Edits to a minibinder against a YqcC family protein

The binder covers a surface of a Pseudomonadaceae YqcC family protein where helices bearing aromatic and aliphatic side chains adjoin loops, one of them rich in small residues. All structures and binding effects described here are inferred by computation, not measured.

Target sequence: MAQALIDLERELRALQMWTVEPPDARRLASGEPFCVDTLDFEEWLQWVFVPRMSDLIAQRGLLPGAAQLAPMGEQAFVHLGRRQQPLLLLLARIDQLSRQLT

Starting binder, 74 residues: PDADEIKFNKFVGYFLEFLSDASKLIPEIRKSKQSEGLKQLTITLILLMAAMFYKLVIEAYPEFPRLEAEKAAQ

In silico complex, binder last:
Amino acid sequence: MAQALIDLERELRALQMWTVEPPDARRLASGEPFCVDTLDFEEWLQWVFVPRMSDLIAQRGLLPGAAQLAPMGEQAFVHLGRRQQPLLLLLARIDQLSRQLT
Amino acid sequence: PDADEIKFNKFVGYFLEFLSDASKLIPEIRKSKQSEGLKQLTITLILLMAAMFYKLVIEAYPEFPRLEAEKAAQ
Repeated sequence: MAQALIDLERELRALQMWTVEPPDARRLASGEPFCVDTLDFEEWLQWVFVPRMSDLIAQRGLLPGAAQLAPMGEQAFVHLGRRQQPLLLLLARIDQLSRQLT
Repeated sequence: PDADEIKFNKFVGYFLEFLSDASKLIPEIRKSKQSEGLKQLTITLILLMAAMFYKLVIEAYPEFPRLEAEKAAQ
């Protein structure tokens, strides 16, 4: 699990260094905070999932065996097209590891 | 049924499966001999995943709350 989180963080960093807000968010940025006040799935992964999962591992806890990150990513990243594939594979790996640990 | 309806049923199915699994896991975590801090971390992560998953369901399929209400009325 720890290696999968390292790889996930690496992939998220690569995508975030080049990924600006979705095209609709750029049109909304000046006076329509539609996407600014909303936590996207990638932001949730970066700011919520990875830190909390890292803390859980540090305390020798286990990931809940029902993780379904891959379906969430397939829905959330459809707008990225083929660029989403490395990230989706990592999410599927995390889901698989969670099922093995339960 | 078109492709969007098939995607909806599959995606909603994963969400409902997640909720079912979470409802079984949370009581077991509460009964475990782990520290209260670890229990809280684990349960909070489960709840945060449920909230994020539900948000994605509603964003993709705004009709989901209405469809569940119609099922309950049958």

The binder's first helix lies along the target stretch from P64 to Q75, and its second crosses target F41, W44, M53 and M72. Edits always refer to binder positions. Each candidate is made from and compared with the current lead, initially the starting binder.

(1) F18Q replaces a first-helix phenylalanine that rests on target A66 and Q68. The edit is predicted to render the binder neither more nor less potent at binding. Glutamine keeps the Q68 contact and loses A66, while other contacts shift, suggesting that the ring is dispensable. The edit is not kept.

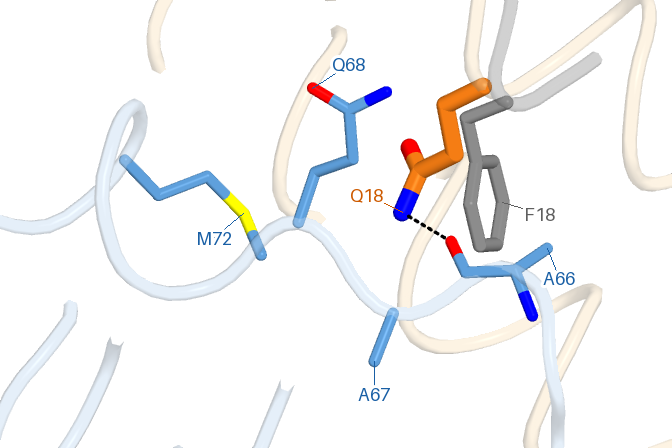
F18Q near target A66, A67, Q68 and M72, with the old side chain gray, the new one orange and target residues blue. Throughout, dashed lines are the polar contacts of just the one model drawn; the discussion ignores those that don't recur across predictions.

(2) L38Y, L41R and L56E replace second-helix leucines. The first touches target G61, the second target D55 and L56, and the third target F41, M72 and A76. By prediction, the edits may render the binder far less potent at binding than the current lead, and they are dropped. No reliable bound arrangement emerges. Placing a carboxylate against nonpolar residues is a plausible cost, but the other edits could share the blame.

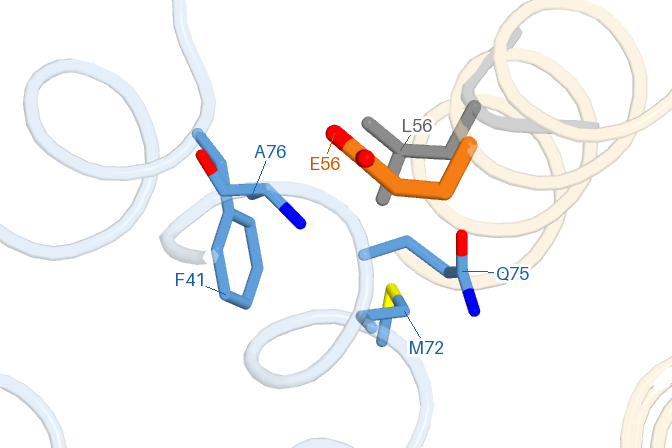
L56E beside target F41, M72, Q75 and A76.

(3) L45F, I46V and F53I alter second-helix residues that meet, respectively, target M53 and L63, target P64, and target Q68 and M72. If these edits were made, modelled binding would probably be compromised, so the current lead stands. The candidate cannot be placed on the target with confidence. All three replacements are hydrophobic, which suggests that shape also matters along this face.

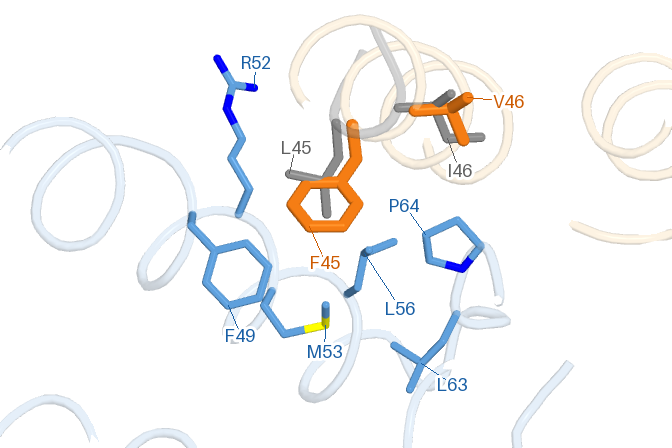
L45F and I46V among target F49, R52, M53, L56, L63 and P64.

(4) Y14K and L25E on the first helix accompany P62K on the second. Binder Y14 leans on target P71, binder L25 lies against target P64 and A66, and the proline has no persistent partner. The set is predicted to be beneficial for binding relative to the current lead. Binder K14 still meets target P71, and position 62 remains free. Binder E25 touches target P64 and G65 and hydrogen-bonds to the backbone of G65 and A66. A carboxylate suits exposed loop amides and may explain the gain, although no edit is isolated. All three are carried forward.

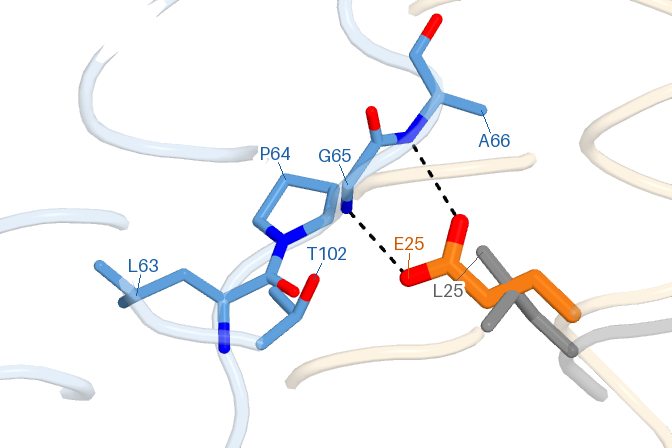
L25E beside target L63, P64, G65, A66 and T102.

(5) L41Q replaces a second-helix leucine in contact with target L56. The edit renders the binder more potent in predicted binding. The glutamine hydrogen-bonds to target Q59, and binder T42 gains target L63, although contacts with target F34 and V36 lapse. Pairing two side-chain amides probably serves this spot better than the leucine's packing does. This candidate becomes the current lead.

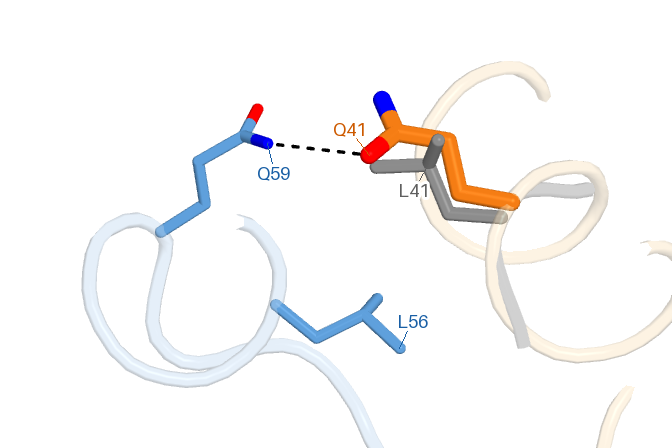
L41Q with target L56 and Q59.

(6) S23A changes a first-helix serine that has no lasting contact with the target. As modelled, it may leave the binder as potent at binding as the current lead. Alanine likewise stays out of the interface, which probably explains the indifference. The serine is retained.

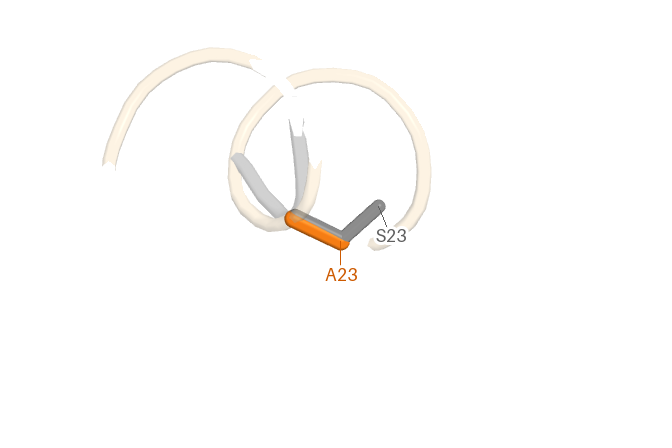
S23A, with no target residue near enough to draw.

(7) F18V shrinks the side chain lying on target A66 and Q68. If this edit were made, computed binding would probably be untouched. Valine reaches only Q68, and binder E25 loses its bond to target A66, while small packing changes occur on the second helix. Again the ring appears unnecessary. The current lead stands.

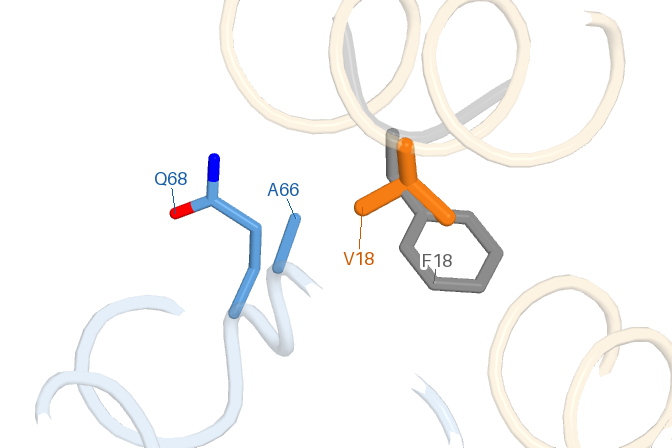
F18V with target A66 and Q68.

(8) L38V shortens a second-helix residue touching target Q59 and G61. The edit is expected to be neutral for binding relative to the current lead. Valine retains Q59 but not G61, and the binder gives up a contact with target L62 and a bond to target A66. Full leucine bulk seems unneeded at this edge. The edit is not adopted.

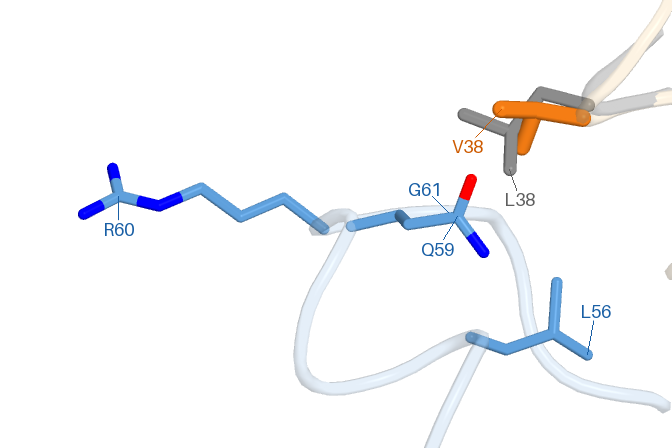
L38V near target L56, Q59, R60 and G61.

(9) K14N, I29M and Q41N change residues that respectively touch target P71, touch target L62 and hydrogen-bond to target Q59. Together they are predicted to render the binder less potent at binding. The first two keep those partners, and binder N14 adds a backbone hydrogen bond to target Q68, which binder F18 no longer touches. Binder N41 loses the bond to target Q59 and only grazes target L56. Its shorter reach is a likely but unisolated cause. None of the edits is kept.

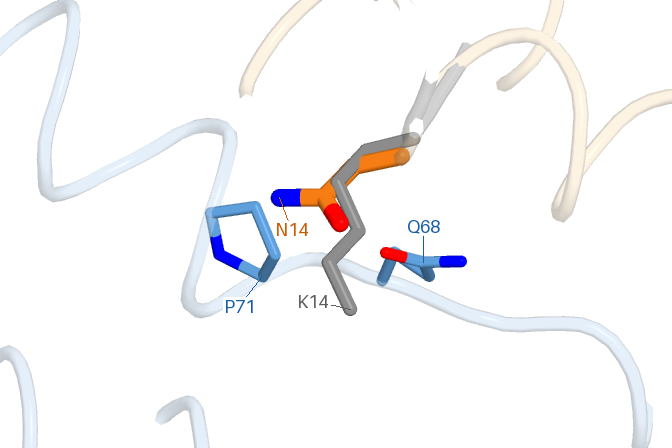
K14N with target Q68 and P71.

(10) E25D shortens the glutamate that lies on target P64 and G65 and bonds to the backbone of G65 and A66. The prediction is that it may render the binder less potent at binding than the current lead. Aspartate merely brushes G65 and A66, so in this arrangement the carboxylate apparently falls short of the loop. Glutamate stays.

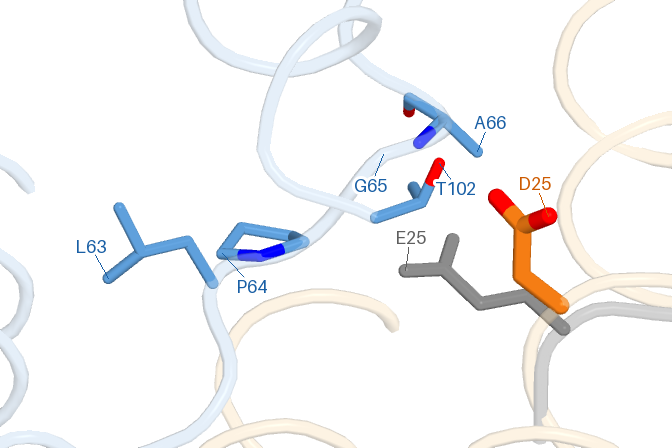
E25D beside target L63, P64, G65, A66 and T102.

(11) K14R, L38A and M52H replace residues contacting, in turn, target P71, target Q59 and G61, and target F41, W44 and M72. If these edits were made, predicted binding would probably be unchanged. Arginine keeps target P71, while alanine scarcely reaches target L56 and Q59. Histidine keeps the methionine's partners, adds target L39 and hydrogen-bonds to target D37. It seems to fit this pocket, although gains and losses among the edits could cancel. The current lead is retained.

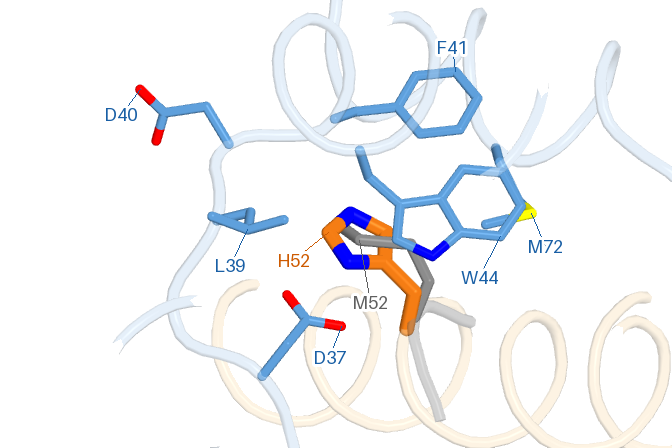
M52H among target D37, L39, D40, F41, W44 and M72.

(12) T44I replaces a second-helix threonine that only skims target R52. The edit is computed to be neutral for binding relative to the current lead. Isoleucine makes the same marginal contact, so its added nonpolar surface presumably finds little to cover. The edit is set aside.

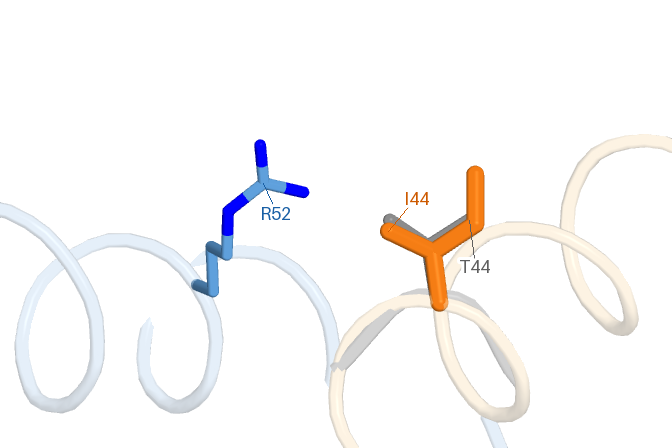
T44I with target R52.

(13) Q41F, L45E and F53D all fall on the second helix. The glutamine bonds to target Q59, the leucine sits against target R52, M53 and P64, and the phenylalanine meets target Q68 and M72. The edits are predicted to render the binder far less potent at binding, and are discarded. The complex is too uncertain to assign contacts. Burying two acids is probably costly, even with target R52 nearby, and phenylalanine cannot supply the glutamine's hydrogen bond.

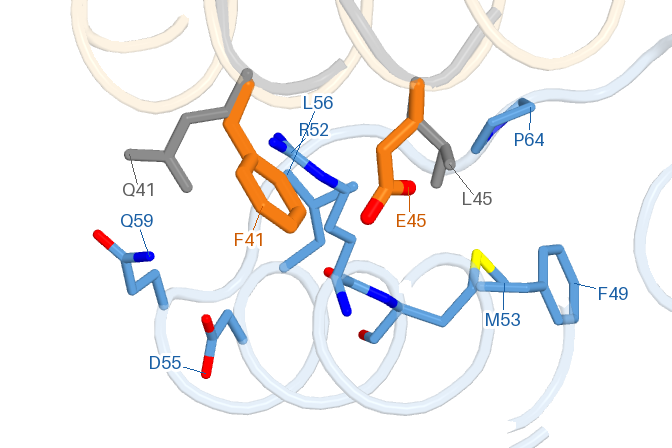
L45E and Q41F laid onto the earlier design's pose, near target F49, R52, M53, D55, L56, Q59 and P64.

(14) P65R replaces a proline late in the second helix that makes no sustained target contact. As modelled, it may render the binder more potent at binding than the current lead. Arginine has no steady partner either, so its contacts do not explain the gain. Removing a proline could stabilize the helix, but that is conjecture. The edit is carried forward.

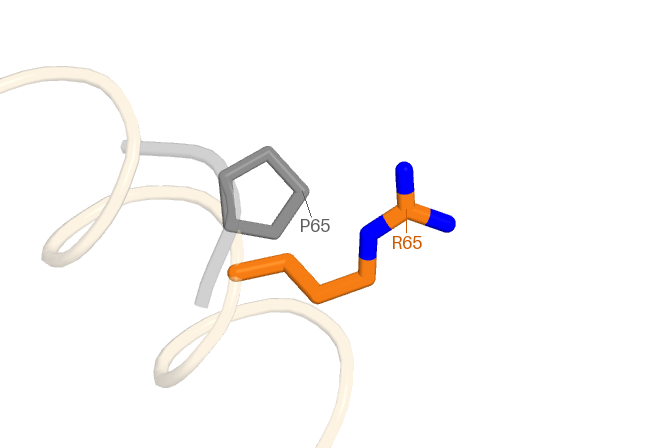
P65R, with no target residue close enough to show.

(15) E25D is now made with binder R65 present. Here the glutamate touches target P64 and bonds to the backbone of target G65 and A66. If the edit were made, computed binding would probably be untouched. Aspartate loses the P64 contact but, unlike in candidate 10, keeps the backbone bonds. This suggests that the bonds matter more than side-chain length itself. The current lead keeps glutamate.

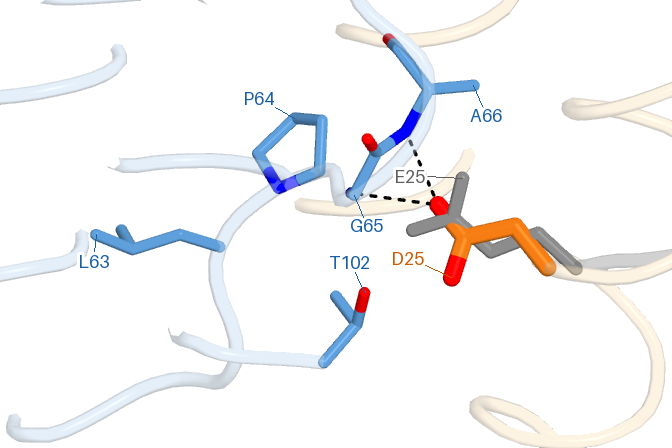
E25D near target L63, P64, G65, A66 and T102.

(16) M52E replaces the second-helix methionine nestled among target F41, W44 and M72. The edit is predicted to be strongly detrimental to binding relative to the current lead. No dependable binding geometry is found. Since histidine is accommodated in candidate 11, the likely problem is burying a negative charge in a nonpolar pocket close to target D37 and D40. Methionine stays.

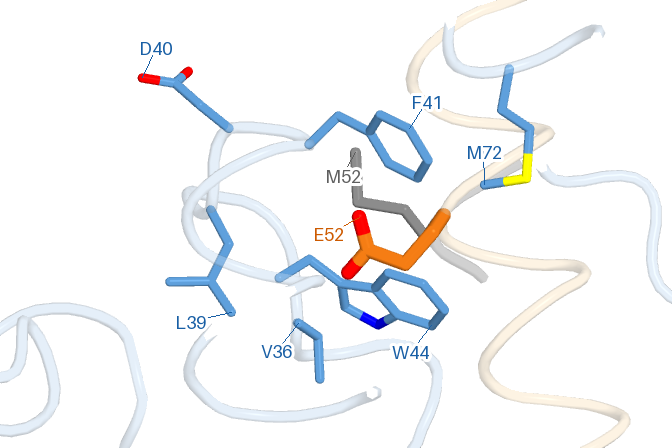
M52E laid onto the earlier design's pose, among target V36, L39, D40, F41, W44 and M72.

(17) D21A removes a first-helix aspartate that touches target A66 and forms a salt bridge with target R99. The edit is expected to render the binder neither more nor less potent at binding. Alanine keeps only the A66 contact. The bridge apparently adds little, as is common for ion pairs exposed to water. The edit is not kept.

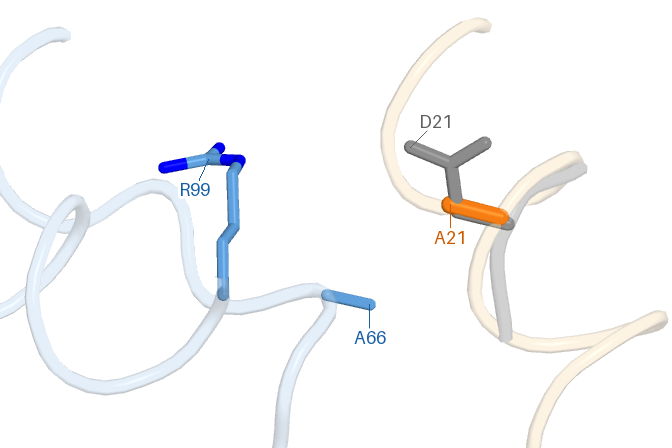
D21A with target A66 and R99.

(18) F18P, E25P and L45F span both helices. The phenylalanine rests on target A66 and Q68, the glutamate engages the target loop from P64 to A66, and the leucine meets target R52, M53 and P64. By prediction, the edits may render the binder far less potent at binding than the current lead, and they are dropped. No trustworthy placement results. Two prolines probably disrupt the first helix, and the carboxylate that bonds to the loop is gone. L45F may add crowding but is never tested alone.

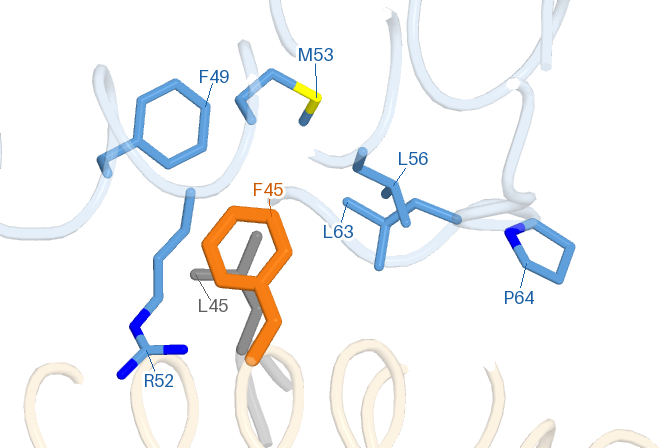
L45F among target F49, R52, M53, L56, L63 and P64.

The best design overall is candidate 14, which carries Y14K, L25E, L41Q, P62K and P65R. It is predicted to bind far better than the starting binder, and its interface is modelled with confidence.

Final sequence: PDADEIKFNKFVGKFLEFLSDASKEIPEIRKSKQSEGLKQQTITLILLMAAMFYKLVIEAYKEFRRLEAEKAAQ

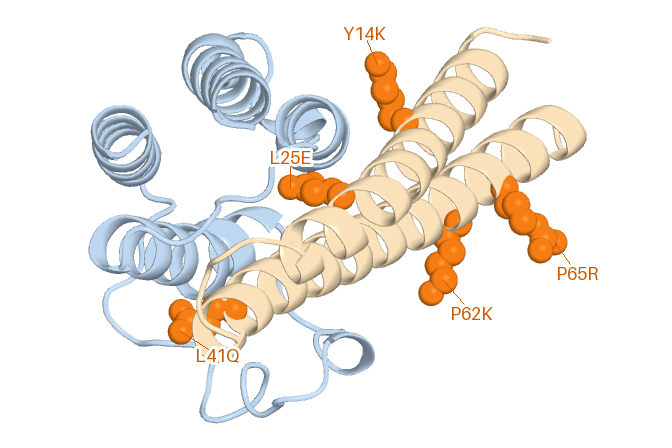
The final complex, with the target pale blue, the binder pale orange and side chains that differ from the start as orange spheres.

The predictions favor a hydrophobic face on the binder's second helix, where L45, I46, M49, M52, F53 and L56 cover target F41, W44, M53, P64 and M72. Around it they favor polar groups that reach a partner. At binder position 25 this is a carboxylate bonded to the backbone of target G65 and A66, with glutamate more dependable than aspartate. At position 41 it is a glutamine paired with target Q59. Arginine is also preferred to proline at position 65, for reasons the contacts leave open. Binder positions 18, 21, 23, 38 and 44 tolerate the single edits tried, without gain.

The predictions disfavor acids on the hydrophobic face, shown directly at binder position 52 and only in combinations at 45, 53 and 56. Combined edits also argue against reshaping positions 45, 46 and 53 together, shortening the amide at 41, and placing prolines within the first helix.